Mutating a nanobody against bacterial Endonuclease V

A proline set within a helix was the landmark of this site on Endonuclease V, a bacterial DNA repair enzyme. Around it lay aliphatic side chains, histidines and several charged residues.

Target sequence: MKLAVDAYYVGSKAKVVGVLFENFSDEKPIKTISKAVGDVAPYESGSFYKRELPCIVSLLQDLDVRDISLIVIDGFVYLDDEGGYGLGGHLYEHLERRVQIVGVAKSPFKGSCKLVREICRGGSKRPLFVSAIGMDIDEAARLVKGMSGEFRMPGLLKILDDETKTEF

Starting nanobody: QLQLVESGGGLVQPGGSLRLSCEASGFDFYIYDMGWYRQAPGKQRELVAYITLFSDTNYADSVKGRFTISRDNAKNTVYLQMNSLRPEDTAIYYCAKRSLFSRDDEGDYWGKGTPVTVSS

In silico complex, binder last:
Amino acid sequence: MKLAVDAYYVGSKAKVVGVLFENFSDEKPIKTISKAVGDVAPYESGSFYKRELPCIVSLLQDLDVRDISLIVIDGFVYLDDEGGYGLGGHLYEHLERRVQIVGVAKSPFKGSCKLVREICRGGSKRPLFVSAIGMDIDEAARLVKGMSGEFRMPGLLKILDDETKTEF
Amino acid sequence: QLQLVESGGGLVQPGGSLRLSCEASGFDFYIYDMGWYRQAPGKQRELVAYITLFSDTNYADSVKGRFTISRDNAKNTVYLQMNSLRPEDTAIYYCAKRSLFSRDDEGDYWGKGTPVTVSS
């Protein structure tokens, strides 16, 4: 079982959503789960993960994480080509390196090209930016490129994004 | 080095109160669920209460309404306020760090414990 996860923030509150799926090519989620959390940390430059990581961890508490082999996040595994951790790297360590992490971002990563892959989907000239830990990055990029949907954003990730923006 | 240090145990009369503290170090306290467990003489260790990283709480039926778990992330500390104590609450009380991969009754890492004796 695989999970795609994201959060949407309003003030000090967040809605955290997960989409469970079996294969990257799946058209529909097996299940969608969500959780409202309060008292999230304010945004901090250079420590962005400190706001989102607790939200993701809280959602994972509603699952048996032993059944989860891979998590897709909105963001990056690494901050730079030197291997400094972003959100995905910190999540990987928190999960004791037992769960593969794939980061999918919509904006370019500053100064990095070795630990990120660009992919284009659905005829779009604006690439998605893929990073990975616990698996080969070129395989992660291939899997994300092959996800269902005719647009830049994979269908499953669009479902995820839409759900984060519904009412708590 | 990961450490959990319990304090606040002691001898108390039935109907009395105690407040246990557990100071944590060596890990990112704020992102973990924390729990209190106890082991009475001749019995298995049992869950007393846990508190999530967002301060949601859960209690064993035997202590519900009498015990309150809380946390202070600024001090890396979890507390157990124990009121209306009974002789059957006599046990060694352990603080525990909870893992996403553990069952509720297993804890990831344990402190050394603080003894509590409720006796007239």

Every structure, and the effect of every mutation, was computed rather than measured. Residues are numbered sequentially along each chain, not by an antibody scheme.

The first design carried L100M in CDR3, where the binder's Leu100 lay against target Val57, Leu60, Gln61 and Val65. Think of L100M as a predicted downgrade to binding. The variant could not be placed reliably, so I can only infer that branched leucine suited this patch better than flexible methionine. Leu100 stayed.

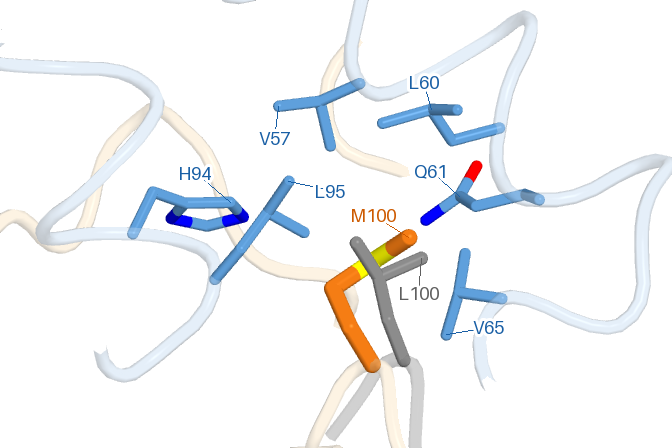
L100M near target Val57, Leu60, Gln61 and Val65, with the old side chain gray, the new one orange and target residues blue. Here and below, any dashes link polar atoms that lie close in one sampled model; the description keeps to bonds found in a majority of the models.

R103E reversed the charge of binder Arg103, which sat near the likewise positive target Arg66. In the prediction, it appeared to compromise binding and was dropped. No dependable pose emerged to explain this, though the target's Asp64 may have made that loop unwelcoming to an acid.

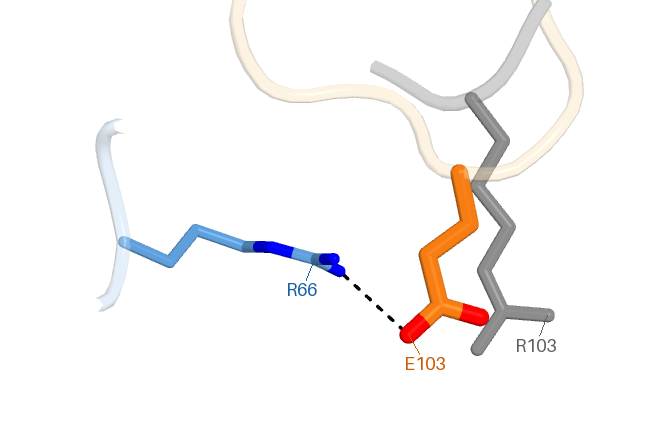
R103E beside target Arg66.

Next came I31S with F101E. Binder Ile31 in CDR1 touched target Leu53, Pro54 and His94, while binder Phe101 in CDR3 met target Val65, Leu95, Glu96 and Arg98. Relative to the best design so far, the pair greatly weakened the modelled association. The pose was uncertain, but losing hydrophobic surface at one or both positions was a likely cause.

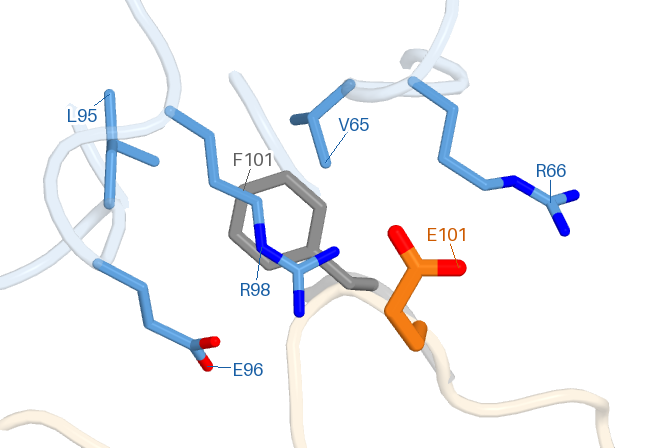
F101E laid onto the earlier pose, near target Val65, Leu95, Glu96 and Arg98.

Again from the starting design, I31N replaced the same isoleucine, and L53E replaced the binder's own Leu53, which rested on target Pro54, Val57 and Ser58. This variant was predicted to lose a great deal of affinity and was discarded. It had no trustworthy pose. Burying an amide or a carboxylate against a largely nonpolar helix would probably be costly, though neither mutation was tested alone.

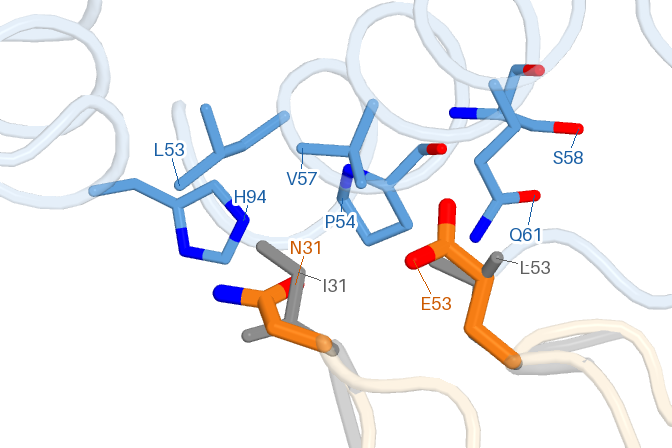
I31N and L53E laid onto the earlier pose, near target Leu53, Pro54, Val57 and His94.

Y30F and F54M changed binder Tyr30, which touched target Pro54, and binder Phe54, which covered target Val37, Pro54, Cys55 and Ser58. The model expected binding to rise, and this became the best design so far. Phe30 now reached target Lys50 as well as the proline, while Met54 kept the old contacts except Cys55. Shedding a hydroxyl or fitting a more pliable side chain could each have helped.

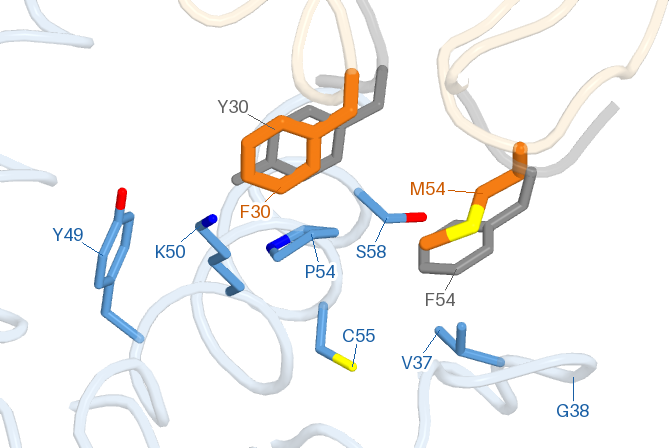
F54M and Y30F with target Val37, Lys50, Pro54, Cys55 and Ser58.

F101Q and D108N put amides in place of binder Phe101, on the target's Val65 and Leu95 patch, and binder Asp108, close to the like charge of target Glu96. The pair amounted to a large predicted downgrade and was not kept. Gln101 only grazed target Val65 and Arg66, and Asn108 made no lasting contact. Binder Ser99 also lost its hydrogen bond to target Glu96, and binder Arg103 left the vicinity of target Arg66, suggesting that CDR3 had loosened without the ring.

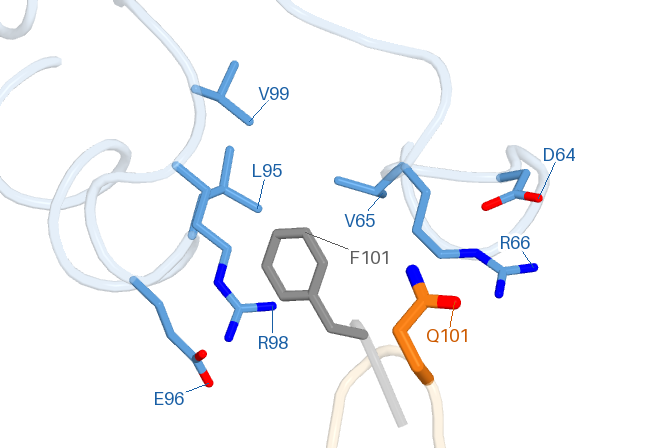
F101Q among target Val65, Arg66, Leu95, Glu96 and Arg98.

N58K altered binder Asn58, a CDR2 residue with no consistent partner on the target. It appeared neutral for predicted binding. The lysine found no partner either, which probably explains the indifference, and Asn58 was retained.

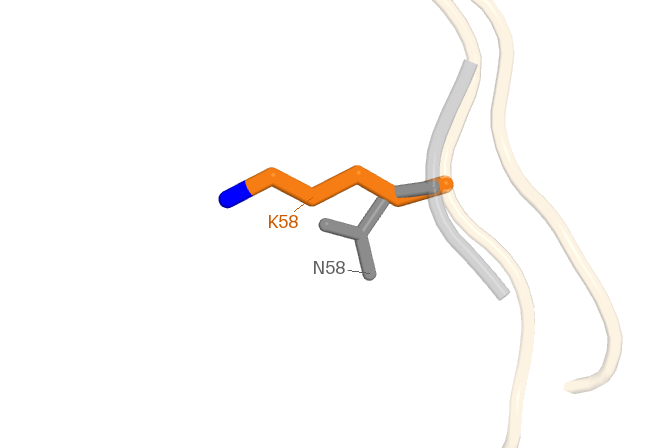
N58K, with no target residue close enough to draw.

I31V trimmed a carbon from binder Ile31, which contacted target Leu53, Pro54 and His94. Against the best design so far, it strengthened the computed association and was carried forward. Val31 touched the same residues, so the contacts alone did not explain the gain. My reading is that a smaller branched hydrophobe fitted more comfortably.

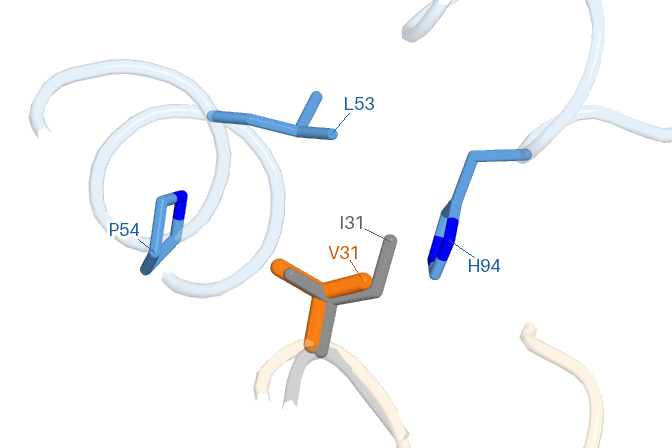
I31V against target Leu53, Pro54 and His94.

F101Q was then paired with R103Q, removing the binder's ring from target Val65, Leu95, Glu96 and Arg98 and its positive charge from beside target Arg66. The variant lost much of its predicted affinity and was set aside. It could not be positioned with confidence. Every design with a polar residue at binder position 101 had now fared badly, which pointed to the ring, although a second mutation was always present.

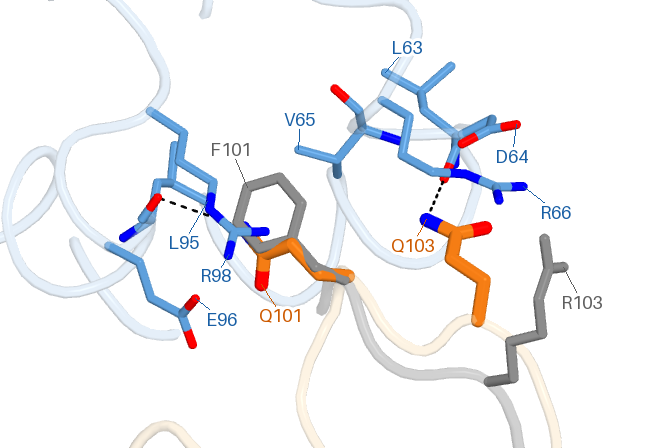
F101Q and R103Q near target Asp64, Val65, Arg66 and Leu95.

D28E and D108L changed two binder aspartates: Asp28 just brushed target Tyr49 and His90, and Asp108 lay near target Glu96. Binding was expected to rise, and both mutations were kept. Glu28 hydrogen-bonded to Tyr49 and His90 and leaned on the tyrosine, presumably thanks to its extra methylene. Leu108 had no stable contact, but removing a repulsive charge may also have contributed.

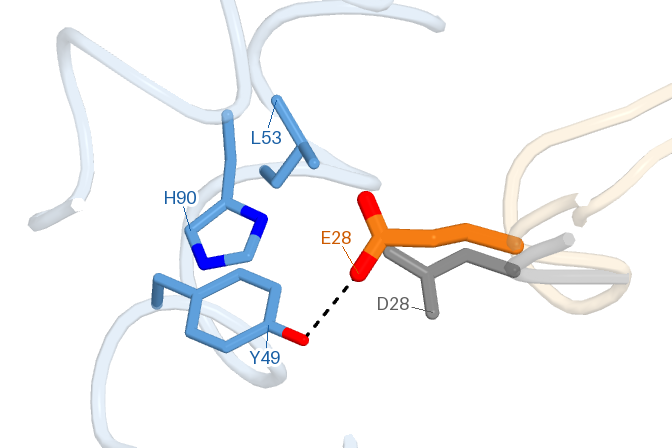
D28E with target Tyr49, Leu53 and His90.

S99T and D104G both fell in CDR3, where Ser99 hydrogen-bonded to target Glu96 and Asp104 had no regular contact. Think of this pair as a modelled upgrade to binding, and the new best design so far. Thr99 only skimmed Glu96 and Gly104 engaged nothing steadily, so the contacts did not account for it. A change in loop shape or overall charge is possible.

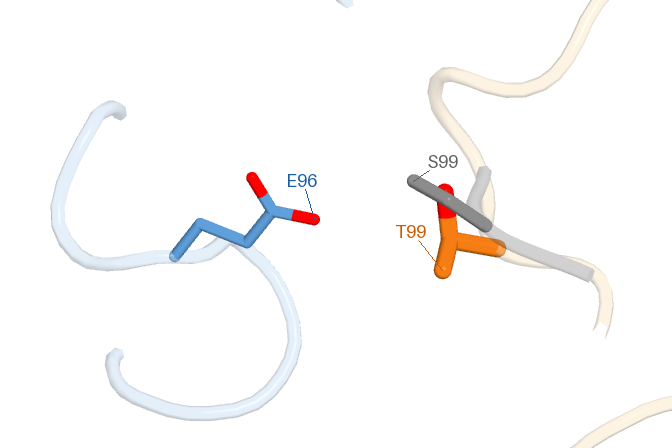
S99T beside target Glu96.

V31P replaced binder Val31, seated on target Leu53, Pro54 and His94. Compared with the best design so far, it sharply weakened the predicted association, and valine stayed. Pro31 kept only the Pro54 contact. Binder Glu28 and Phe30 both lost hold of target Tyr49, although binder Leu100 picked up target Leu95. Proline restricts the backbone and lacks an amide hydrogen, so it probably distorted CDR1.

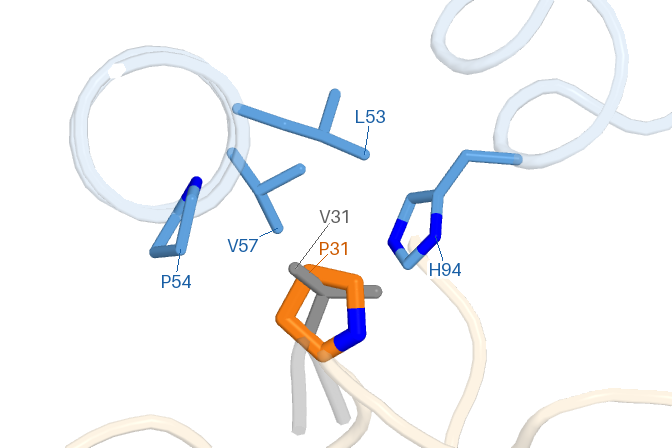
V31P near target Leu53, Pro54, Val57 and His94.

M54L and F101L introduced two leucines. Binder Met54 had touched target Val37 and Pro54, while binder Phe101 held its usual patch and by now made a backbone hydrogen bond to target Arg66. The variant lost affinity in the model and was rejected. Leu54 no longer reached the target proline, and Leu101 lost both target Leu95 and the hydrogen bond. Hydrophobicity without enough reach was apparently insufficient at one or both positions.

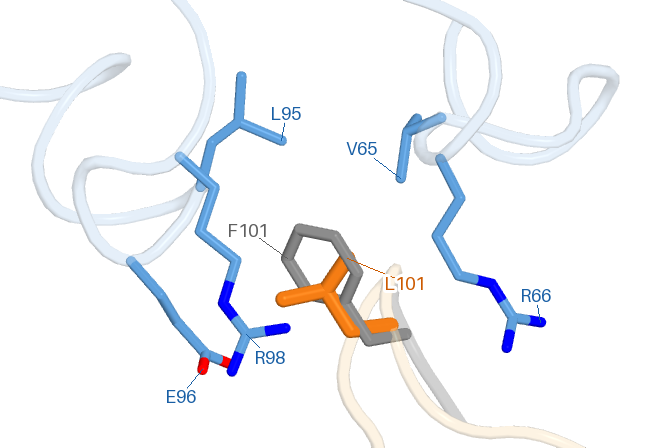
F101L among target Val65, Arg66, Leu95, Glu96 and Arg98.

Y32V shortened binder Tyr32, which both lay against target His94 and hydrogen-bonded to it. The model expected binding to fall, so tyrosine remained. Val32 scarcely reached the histidine, and binder Leu100 lost its contact there too. The tyrosine's length and polar group probably helped organize this part of the interface.

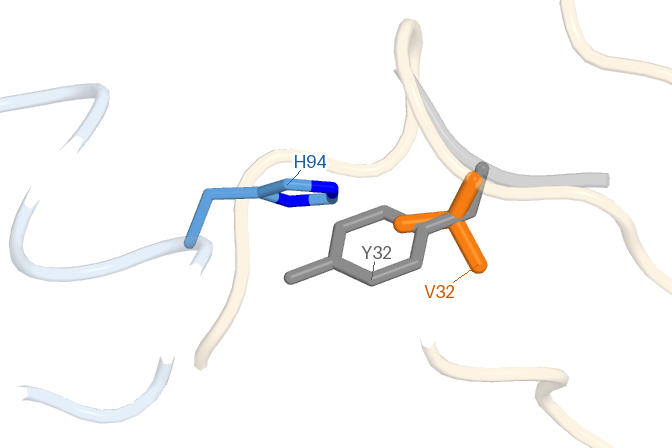
Y32V beside target His94.

V31I and M54F restored two starting residues, replacing binder Val31, on target Leu53, Pro54 and His94, and binder Met54, on target Val37 and Pro54. The reversal was a predicted downgrade and was not adopted. Ile31 kept the same partners, Phe54 added target Cys55 and Ser58, and binder Leu100 gained target Leu95. Broader contact thus did not mean a better design. The result agreed with the earlier preference for valine but left methionine's own contribution unresolved.

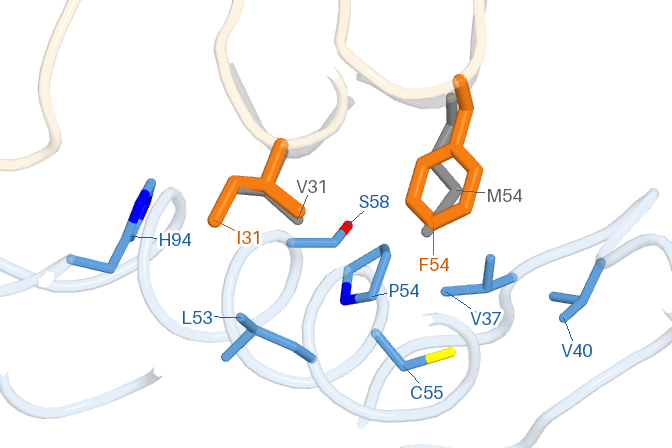
M54F and V31I with target Val37, Leu53, Pro54, Cys55, Ser58 and His94.

The best design overall carried D28E, Y30F, I31V, F54M, S99T, D104G and D108L. It was predicted to bind far better than the start, with a confidently modelled interface.

Final sequence: QLQLVESGGGLVQPGGSLRLSCEASGFEFFVYDMGWYRQAPGKQRELVAYITLMSDTNYADSVKGRFTISRDNAKNTVYLQMNSLRPEDTAIYYCAKRTLFSRGDEGLYWGKGTPVTVSS

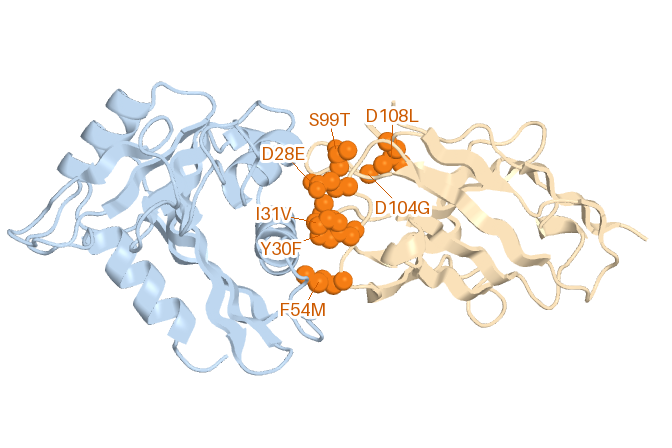
The final complex, with the target pale blue, the binder pale orange and side chains that differ from the start as orange spheres.

The predictions favored a hydrophobic collar around target Pro54, formed by binder Phe30, a compact Val31, Leu53 and Met54. Beside it, they favored polar groups long enough to reach their partners: binder Glu28 to target Tyr49 and His90, and binder Tyr32 to target His94. Binder Asp33 hydrogen-bonded to target Gln61 but was never varied.

In CDR3, they favored leucine at 100 against the target helix, an aromatic ring at 101 spanning target Val65 and Leu95, and arginine at 103, which ended in a salt bridge with target Asp64 despite the nearby Arg66. Designs that shed the acids at binder positions 104 and 108 also did better, though neither mutation was isolated. The things to avoid in the binder were proline at 31, valine at 32, methionine at 100, glutamate at 103 and, on the evidence of paired mutations, polar side chains at 31, 53 and 101.